The target is a thiol-disulfide isomerase and thioredoxins protein from Spirochaetota, possibly one domain of it.

Target sequence: MKPVQSYNEITQLIQQNEAVLFYCSAPSCGVCKSLKPKVIELVQSHFPNLPMYYVDIDAIPEARGQLSVYSVPAVLVYFKGKELIREARNFGIMELGAKIDRYYSMIFESAV

Starting antibody Fv, heavy and light chains, each numbered sequentially from its first residue: VH: QVQLQESGPGLVAPSQSLSITCTVSGFPFGIPGINWVRQPPGKGLEWLGMIRLFGETYYNSALKSRLSISKDNSKSQVFLKMNSLHTDDTARYYCARFRKNAEGYWGQGTTLTVSS VL: DIVLTQSPASLSASVGETVTITCRASGNIDGYVAWYQQKQGKSPQLLVYYHNKLADGVPSRFSGSGSGTQYSLKINSLQPEDFGSYYCQHGDLDTITFGGGTKLEIK

The predicted pose of the binder on its target:
């Protein structure tokens, strides 16, 4: 999971990719450390066309405001330039996977 | 390489229940999204329903009350169950993955005859 | 639910002819149309996806087109192996539907 360096990089990734996942975290977030490997496994196992990026909202304050990420962990998933998934604080990996699967399948996998 | 193979009872009496199994091979991470389609003799294709990767199910609204789709990841199997069979349910039943290019597959289908 | 109306229901043509099969949707489907060929006794095979993209290994004499609610499959210079049934298909997040089919027979 590659870190982003700026909010401008986030906006470029959204425009350049049909799908992209942002894992929003902060250094002081213990839950973020335990959840991160589970999100990585989910995406690597099931969603190979979904690039994922790490966002340190303490290091990139503009991203906190512009993305409206006021609590971590948060997962934002964009499809065709639109934020279609937002999970924060209390979410299950299976629930996240089911939500991703609906949009991901339509864009990358379905013939129709 | 992905392969789908249907198996079923062949012949069933009216008012009884059907169970058809789709055996899935060649997927590295569980059972992918699988659709069920039927085709009565000499007629067109009718979508019955699907089960997604994480277990969500969707059904043809006209048949929903009689259908149930489930899966067993440990056996690499997807199940289609249909209750209250009619002679009109006589058809070839397929499991399929609707994907572009080499990622899309249909099984060979299995014939169900509903007759007294 | 979207309903697909496919026409004609049957079609007779000679080898070397060009034919067009149409698929009309009951509402806008934004190009999310696939076309399948089914030869007698066989499972359907994908020809076209996303209205105009050819599946791998499909001859270039097949082409798809359309927008909104109107879509077509065109087969240029028919070959003997092209006779069979053709189906359009549409899907969204929750629902899949097929057109009624077109049987293409040798004249």
């Amino acid at each position: 999971m590659k870190p982003v360096q700026s909010y401008n990089e986030i906006t470029q990734l959204i425009q350049q990719n049909e799908a992209v996942l942002f894992y929003c975290s902060a250094p002081s977030c213990g839950v973020c450390k335990s959840l991160k490997p589970k999100v990585i496994e989910l995406v690597q196992s099931h969603f190979p066309n979904l690039p994922m990026y790490y966002v340190d909202i303490d290091a990139i304050p503009e991203a906190r405001g512009q993305l409206s990420v006021y609590s971590v962990p948060a997962v934002l998933v964009y499809f065709k330039g639109k934020e279609l998934i937002r999970e924060a604080r209390n979410f299950g990996i299976m629930e996240l996977g089911a939500k991703i699967d609906r949009y991901y399948s339509m864009i990358f996998e379905s013939a129709v | 390489q992905v392969q789908l193979q249907e198996s079923g009872p062949g012949l069933v009496a009216p008012s009884q229940s059907l169970s058809i199994t789709c055996t899935v091979s060649g997927f590295p991470f569980g059972i992918p999204g699988i659709n069920w389609v039927r085709q009565p003799p000499g007629k067109g294709l009718e979508w019955l329903g699907m089960i997604r990767l994480f277990g969500e199910t969707y059904y043809n609204s006209a048949l929903k009350s009689r259908l149930s789709i489930s899966k067993d990841n440990s056996k690499s199997q997807v199940f289609l169950k249909m209750n209250s069979l009619h002679t009109d349910d006589t058809a070839r039943y397929y499991c399929a993955r609707f994907r572009k290019n080499a990622e899309g597959y249909w099984g060979q289908g299995t014939t169900l005859t509903v007759s007294s | 639910d979207i309903v697909l109306t496919q026409s004609p229901a049957s079609l007779s043509a000679s080898v070397g002819e060009t034919v067009t099969i149409t698929c009309r949707a009951s509402g806008n489907i934004d190009g999310y149309v696939a076309w399948y060929q089914q030869k007698q006794g066989k499972s359907p095979q994908l020809l076209v996806y996303y209205h105009n993209k050819l599946a791998d290994g499909v001859p270039s004499r097949f082409s798809g087109s359309g927008s909104g609610t109107q879509y077509s499959l065109k087969i240029n210079s028919l070959q003997p192996e092209d006779f069979g049934s053709y189906y359009c298909q549409h899907g969204d997040l929750d629902t899949i539907t097929f057109g009624g089919g077109t049987k293409l027979e040798i004249k």

The structures and effects described here are computed by a prediction model, not measured, and may not reflect real binding.

The first variant joins heavy Tyr58Trp + light Ala34Ser, and the pair is expected to reduce affinity. In the parent, heavy Tyr58 in CDR-H2 hydrogen-bonds to target Arg102, while light Ala34 in CDR-L1 packs against target Ala111. For the variant, the model settles on no placement it trusts, so there are no new contacts to read. Trp keeps an aromatic ring at 58 but lacks tyrosine's hydroxyl, which may weaken the link to Arg102. The two edits cannot be separated, and the parent is kept.

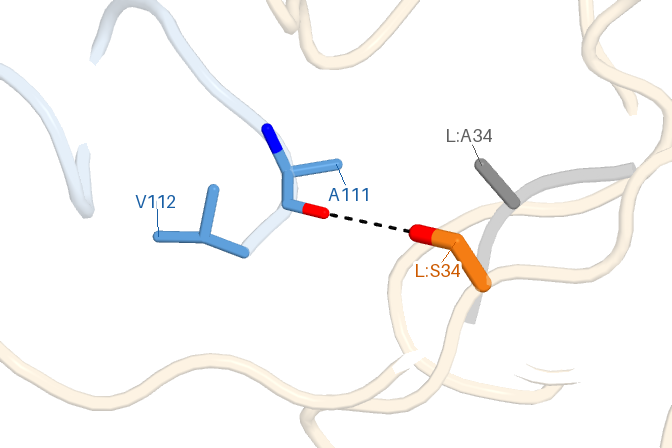
Light Ala34Ser near target Ala111 and Val112, with the old side chain in gray, the new one in orange and the target's residues in blue. Each close-up shows one of several predicted models, with close polar atoms joined by dashes; the text goes by what most predictions agree on, which may be fewer bonds.

Heavy Arg52Asn + light Ile96Trp comes next, and computed binding goes down. Heavy Arg52, in CDR-H2, forms a salt bridge with target Asp101 and also lies along target Arg102, a neighbor of like charge. Light Ile96, in CDR-L3, makes only slight contact with target Val112. Once again the variant yields no dependable pose. Asn is shorter than Arg and uncharged, so the salt bridge to Asp101 could not survive, a plausible part of the loss. How much Trp96 contributes is unknown, and the parent stands.

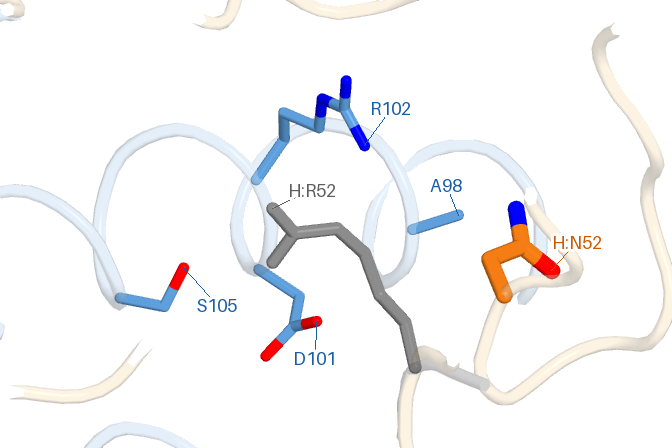
Heavy Arg52Asn near target Ala98, Asp101, Arg102 and Ser105.

In the next variant, heavy Leu53Tyr + heavy Phe54Tyr change two neighbors at the tip of CDR-H2. Together they are predicted to be harmful. Parent Leu53 packs on target His46, and Phe54 sits among target Leu42, His46, Met94, Gly97 and Ala98. The complex is not placed reliably after the edits, so the fate of these contacts is unclear. One likely difficulty is polarity: Tyr brings a hydroxyl to a largely greasy patch that Phe54 fills without one. The parent does not change.

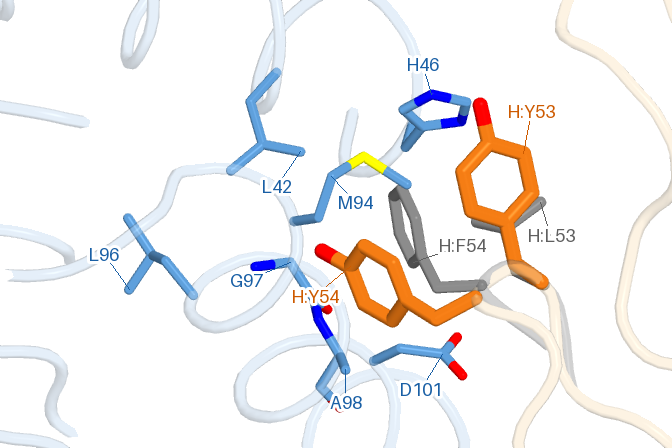
Heavy Leu53Tyr and Phe54Tyr, laid onto the earlier design's pose, near target Leu42, His46, Met94, Leu96, Gly97, Ala98 and Asp101.

Heavy Phe29His is a single edit in CDR-H1, and it is predicted to be helpful. The residue packs on target Ser45 both before and after, so the listed contacts do not explain the gain. His is smaller and more polar than Phe, but nothing in the contacts shows that this is the cause. The variant becomes the new parent, and His29 is carried forward.

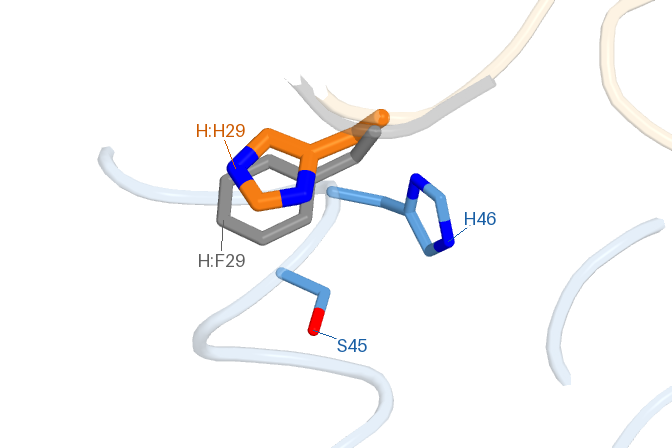
Heavy Phe29His near target Ser45 and His46.

Heavy Tyr58Asp + light Gln89Val, made on that parent, is expected to enhance affinity. Heavy Asp58 replaces tyrosine's hydrogen bond to target Arg102 with a salt bridge, and heavy Glu56 now forms one with the same arginine. Light Val89, in CDR-L3, still packs on target Val112, as Gln89 did. Light Ala34 also reaches Val112, and the light Tyr36 side chain hydrogen-bonds to the backbone of target Ala111. In exchange, heavy Arg52 gives up its salt bridge with target Asp101, and light Leu93 leaves Arg102. Negative charge facing Arg102 is the likeliest benefit, though Val89 may share in it. Both edits pass to the new parent.

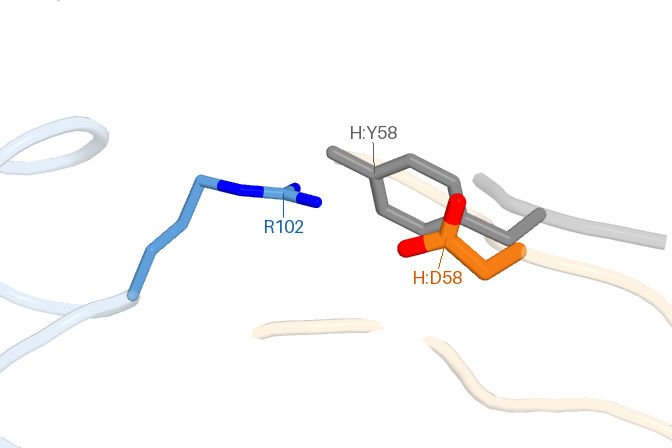
Heavy Tyr58Asp near target Arg102.

With heavy His29Val + heavy Lys100Ser, affinity is expected to fall. Val29 shifts its packing from target Ser45 to target His46. In CDR-H3, the Lys100 side chain hydrogen-bonds to the backbone of target Ile107 and packs on target Phe108, while its backbone pairs with that of target Ser110. Ser100 keeps all of these and adds more: its side chain also bonds to the backbones of target Glu109 and Ser110, and its own backbone pairs with Phe108. The contacts therefore do not account for the loss, nor do they show which edit causes it. His29 and Lys100 remain in the parent.

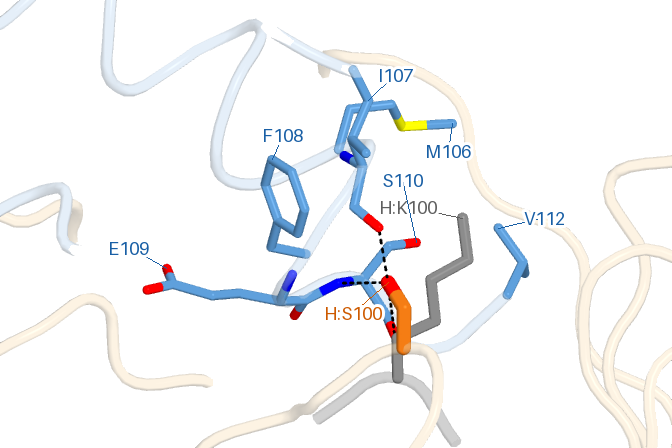
Heavy Lys100Ser near target Met106, Ile107, Phe108, Glu109, Ser110 and Val112.

Heavy Glu56Met + light Leu93Tyr is expected to hurt. Glu56 loses its salt bridge with target Arg102, and Met56 only grazes target Ala98. Heavy Asp58 lets go of Arg102 as well. Light Tyr93 holds Leu93's packing on target Tyr103 and Met106 and extends to target Leu84. Heavy Phe54 gains packing on target Met94, and the backbones of heavy Leu53 and Phe54 hydrogen-bond to target Asp101. These gains do not appear to make up for Arg102 losing both acidic partners, since Met has no charge to offer it. Tyr93 may also play a part. The parent stays as it was.

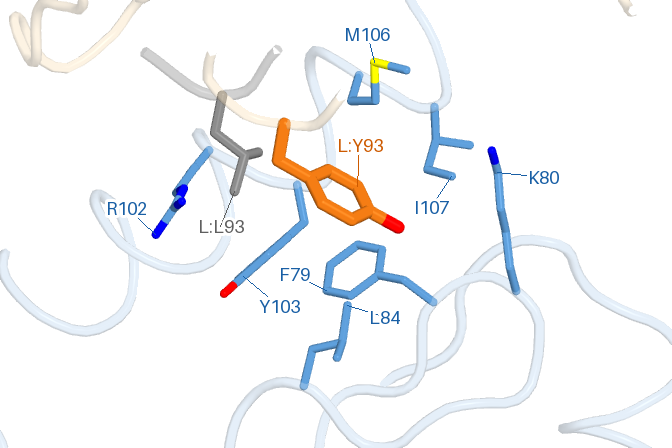
Light Leu93Tyr near target Phe79, Lys80, Leu84, Arg102, Tyr103, Met106 and Ile107.

Light Tyr32Trp, alone in CDR-L1, is predicted to be harmless, with computed binding about level. Trp32 packs on target Met106 and Val112 just as Tyr32 did. Nearby, light Leu93 regains its packing on target Arg102 and adds a hydrogen bond to it from its backbone, while light Tyr36 loses its bond to the backbone of target Ala111. One large aromatic ring replaces another, which may be why so little changes. The edit is not carried forward.

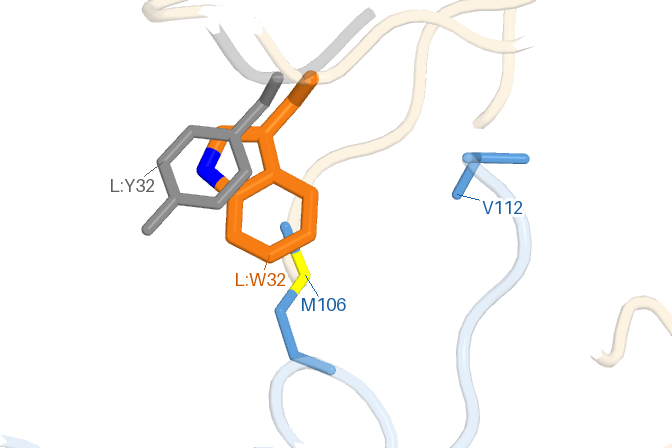
Light Tyr32Trp near target Met106 and Val112.

The same edit returns with a partner, as light Tyr32Trp + light Ile96Tyr, and computed binding goes up. Trp32 again packs on target Met106 and Val112. Ile96 only brushed target Ala111, whereas Tyr96 hydrogen-bonds to target Ser110 and packs on Val112. Heavy Leu53 now packs on target Asp101, light Leu46 packs on Ala111, and the backbone of heavy Lys100 pairs with that of target Glu109. Heavy Phe98 loses its packing on Ala111, and light Tyr36 its bond there. Because Trp32 alone made little difference, the gain points to Tyr96 or to the pair; Tyr can offer both a ring and a polar hydroxyl here. Both edits enter the new parent.

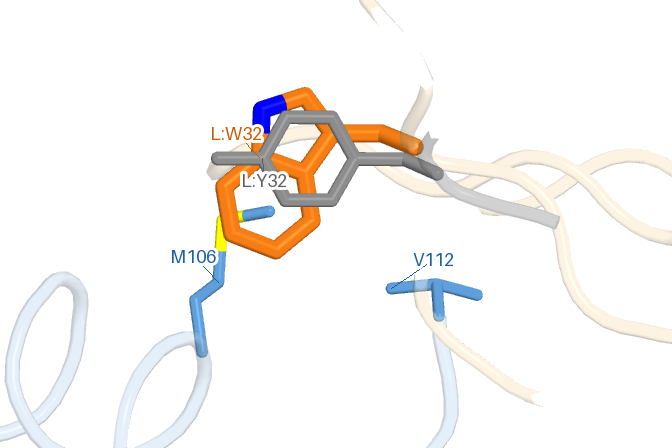
Light Tyr32Trp near target Met106 and Val112, in the variant that also carries light Ile96Tyr.

Heavy His29Arg + light Gly91Tyr is predicted to be harmful, even though each new side chain makes firmer contact than the old one. Arg29 packs on target Ser45 and its side chain hydrogen-bonds to that residue's backbone, where His29 touched Ser45 and His46 only lightly. Light Tyr91 packs on target Ala111 and Val112. Heavy Phe98 packs on Ala111 again, and light Tyr36 turns to Val112. Yet Trp32 loses Val112, light Leu46 loses Ala111, and heavy Lys100 loses its backbone pairing with target Glu109. A bulky ring in place of Gly may crowd its light-chain neighbors, but the edits are not separated. The parent is unchanged.

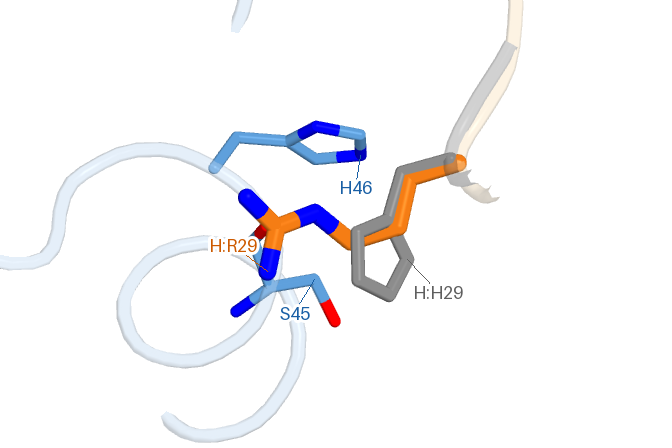
Heavy His29Arg near target Ser45 and His46.

Heavy Leu53Trp + light Val89Leu also lowers computed binding. Trp53 packs on target His46 and adds a hydrogen bond to it, but no longer packs on target Asp101. Light Leu89 sits more firmly on target Val112 than Val89 did, and heavy Phe54 gains target Phe47 and Asp101. The losses lie in CDR-H3: heavy Arg97 drops its salt bridge with target Glu109, and the Lys100 side chain leaves both the backbone of target Ile107 and the face of target Phe108. Larger side chains seem to improve local contact at the expense of contacts elsewhere, though either edit could be responsible. Leu53 and Val89 are retained.

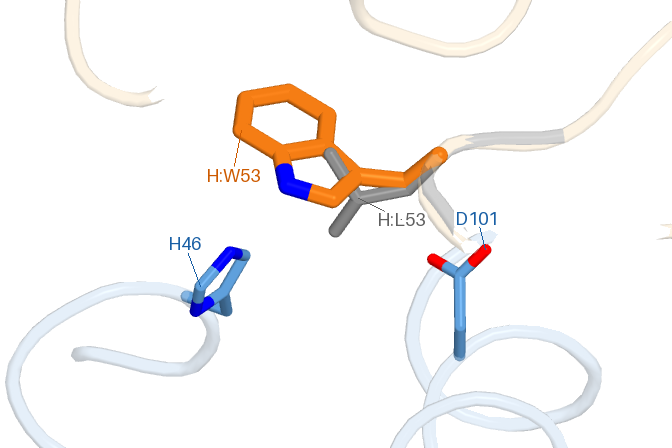
Heavy Leu53Trp near target His46 and Asp101.

Heavy Asn101Gly, a single edit in CDR-H3, leaves computed binding roughly where it was. Neither Asn101 nor Gly101 holds a steady contact with the target. Around them, the Lys100 side chain loses its bond to the backbone of target Ile107 and its packing on target Phe108, and light Tyr96 loses its hydrogen bond to target Ser110. Why these losses carry no clear predicted cost is not evident from the contacts. The parent keeps Asn101.

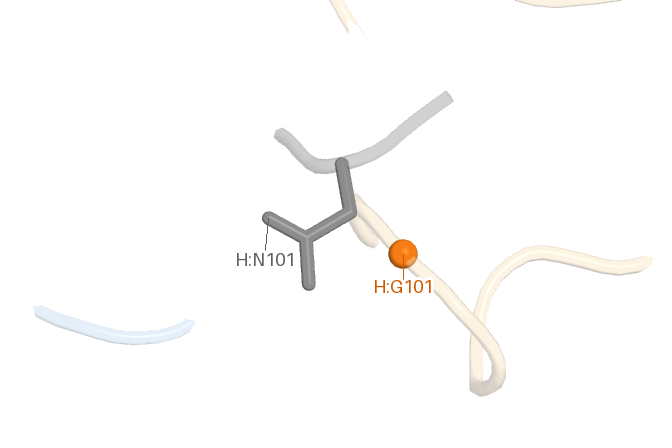
Heavy Asn101Gly, with no target residue close enough to be drawn.

Heavy Phe54Gln + light Ala34Trp is expected to reduce affinity greatly. In the parent, Phe54 fills the patch formed by target Leu42, His46, Met94, Gly97 and Ala98, and light Ala34 packs on target Val112. The model finds no reliable placement for the variant. Gln is polar and has no aromatic ring, so it is probably a poor substitute in that greasy patch. Trp is also far larger than Ala, and the damage cannot be divided between the two. The parent stays.

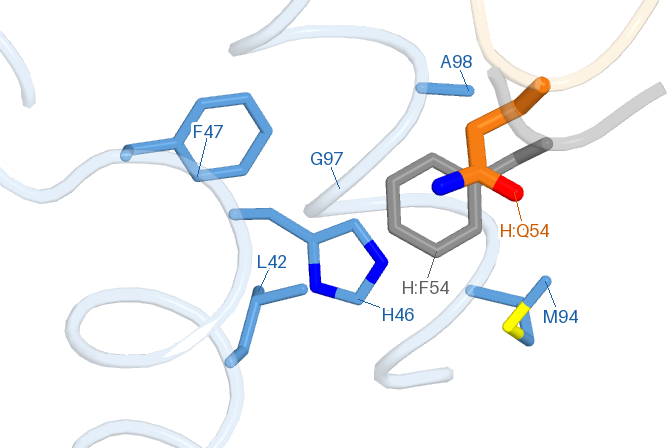
Heavy Phe54Gln near target Leu42, His46, Phe47, Met94, Gly97 and Ala98.

Heavy Arg52Asn now appears alone, and it is expected to hurt. Here the pose can be read, and it shifts. Parent Arg52 packs on target Arg102 despite their like charges; Asn52 rests on target Ala98 instead. Heavy Leu53 loses target Asp101, Phe54 loses target His46, and Glu56 loses its salt bridge with Arg102. New contacts form in CDR-H3: Arg97 pairs with Asp101, Arg99 packs on target Ala111 and Lys100 on target Glu109. They do not seem to compensate. Asn is probably too short to hold Arg52's place, and the parent keeps Arg52.

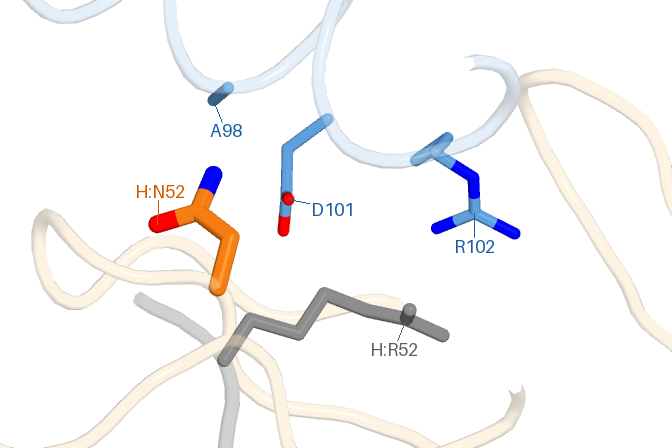
Heavy Arg52Asn, as a single edit, near target Ala98, Asp101 and Arg102.

For heavy Asp58Leu + light Leu93Tyr, computed binding goes down. Leu58 has no steady contact with the target, so the salt bridge from Asp58 to target Arg102 is gone. Light Tyr93 packs on Arg102, Tyr103 and Met106, but the backbone hydrogen bond that Leu93 made to Arg102 disappears. Heavy Phe54 gains target Asp101 as Leu53 loses it. Heavy Arg99 forms a salt bridge with target Glu109, while the Lys100 side chain loses its bond to the backbone of target Ile107. An uncharged Leu cannot answer Arg102's charge, which probably matters, although Tyr93 is not cleared. Neither edit is kept.

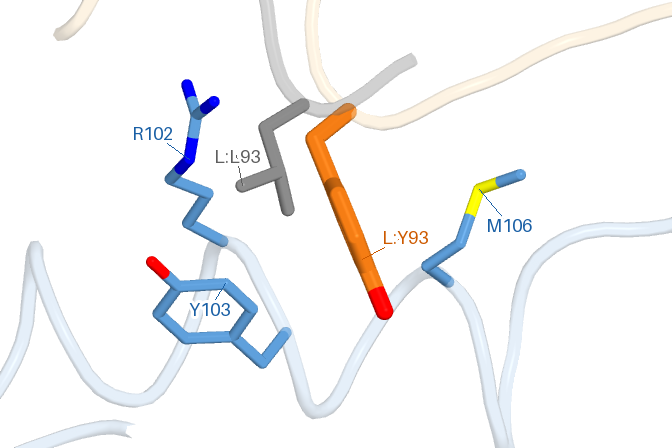
Light Leu93Tyr near target Arg102, Tyr103 and Met106.

Heavy Arg52Tyr + heavy Arg99Phe is predicted to be very harmful. Arg52 packs on target Arg102 in the parent, and Arg99, in CDR-H3, only skims target Glu109 and Ala111. The variant gives no trustworthy pose, so its contacts cannot be compared. Tyr lacks the long, charged chain of Arg, which may be what position 52 misses, but this variant alone does not show which edit does the harm. The parent remains in place.

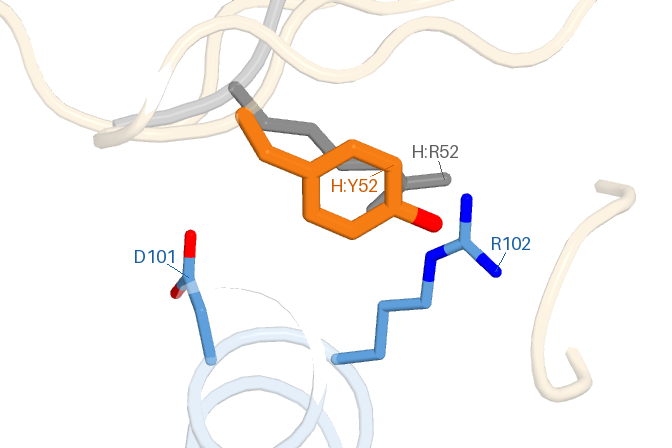
Heavy Arg52Tyr near target Asp101 and Arg102.

Heavy Arg99Phe is tried again, this time as heavy Arg99Phe + heavy Asn101Gly, and the pair is expected to help. Phe99 packs on target Glu109, where Arg99 made only light contact, and Gly101 stays clear of the target. Since Gly101 alone was about neutral, the benefit points to Phe99 or to the combination. It also shifts suspicion for the previous loss toward Arg52Tyr, without proving it. A broader, uncharged ring may simply pack better here. Both edits join the new parent.

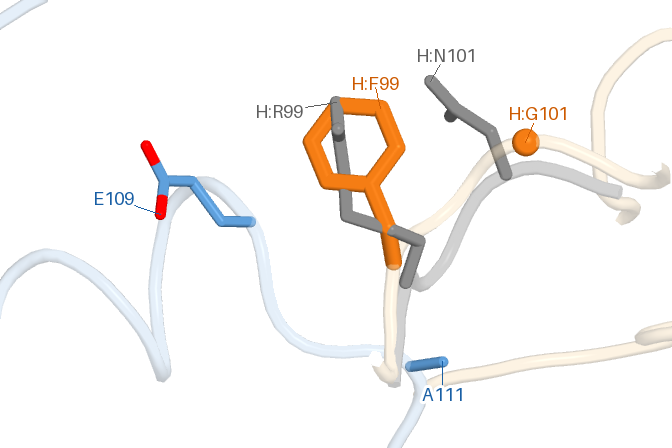
Heavy Arg99Phe and Asn101Gly near target Glu109 and Ala111.

Light His51Ala + light Thr95Gly makes little difference to predicted affinity. Neither position, in CDR-L2 and CDR-L3 respectively, has a steady target contact before or after. The one recorded loss is the salt bridge between light Asp94 and target Arg102. Heavy Glu56 and Asp58 also pair with that arginine in the parent, which may soften the effect. The edits are not adopted.

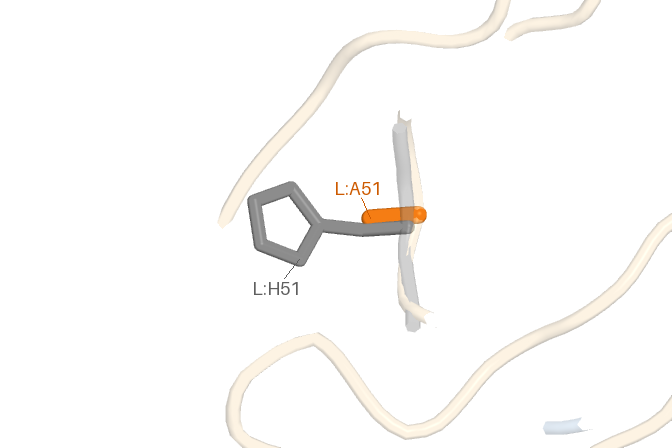
Light His51Ala, with no target residue close enough to be drawn.

The best design overall is therefore the parent formed by heavy Arg99Phe + heavy Asn101Gly. Relative to the start it carries heavy Phe29His, Tyr58Asp, Arg99Phe and Asn101Gly, with light Tyr32Trp, Gln89Val and Ile96Tyr, and its predicted affinity is much improved.

Final design, heavy and light chains: VH: QVQLQESGPGLVAPSQSLSITCTVSGFPHGIPGINWVRQPPGKGLEWLGMIRLFGETDYNSALKSRLSISKDNSKSQVFLKMNSLHTDDTARYYCARFFKGAEGYWGQGTTLTVSS VL: DIVLTQSPASLSASVGETVTITCRASGNIDGWVAWYQQKQGKSPQLLVYYHNKLADGVPSRFSGSGSGTQYSLKINSLQPEDFGSYYCVHGDLDTYTFGGGTKLEIK

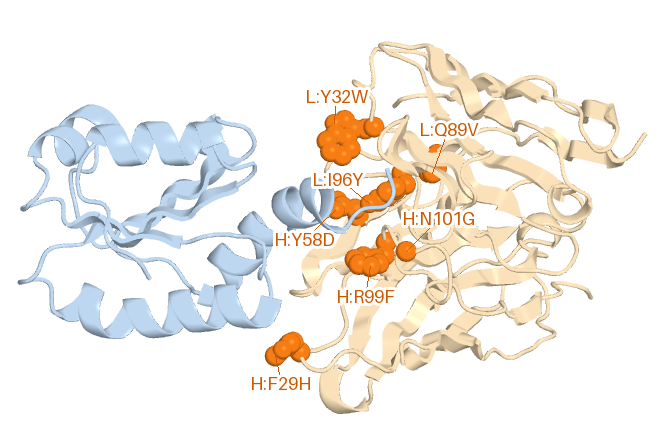
The whole final complex, with the target in pale blue, the binder in pale orange and the side chains that differ from the start as orange spheres.

What this target wants from a binder, as far as the predictions go, is a greasy anchor, acidic partners for one arginine, and a close fit along its C-terminal end. The anchor is heavy Phe54, set among target Leu42, His46, Met94, Gly97 and Ala98. The predictions favor keeping it Phe: Tyr and Gln both appeared in losing variants, though each time with a second edit. Beside it, Leu53 is favored over Tyr or Trp, with the same reservation.

Target Arg102 calls for negative charge. Heavy Asp58 and Glu56 supply it, with light Asp94 as a further partner, and replacing either heavy-chain acid with a greasy residue accompanied a loss. Heavy Arg52 is the exception to simple charge matching. It lies against Arg102, yet Asn there is predicted to hurt even as a single edit, and Tyr was part of a very harmful pair. A long, basic side chain is the safer choice.

Along target Ile107 to Val112, the predictions favor heavy Lys100, and Phe at heavy 99 provided that Arg52 is kept. On the light chain they favor a large aromatic at 32, where Tyr and Trp look interchangeable, a small greasy Val at 89, and Tyr at 96, which can both pack and hydrogen-bond. Light Ala34 is best left small, since Ser and Trp both came with losses, and light Leu93 is better left alone than changed to Tyr. Light Gly91 is a doubtful place for a bulky ring. At heavy 29, His is favored over Phe, while Val and Arg featured in losing pairs, for reasons the contacts do not reveal.

The main things to avoid are polar groups in the Phe54 patch, loss of the acids facing Arg102, and bulk added for the sake of one contact. Several variants here gained contacts and were still predicted to bind less well, so a new contact is worth having only if the rest of the interface holds.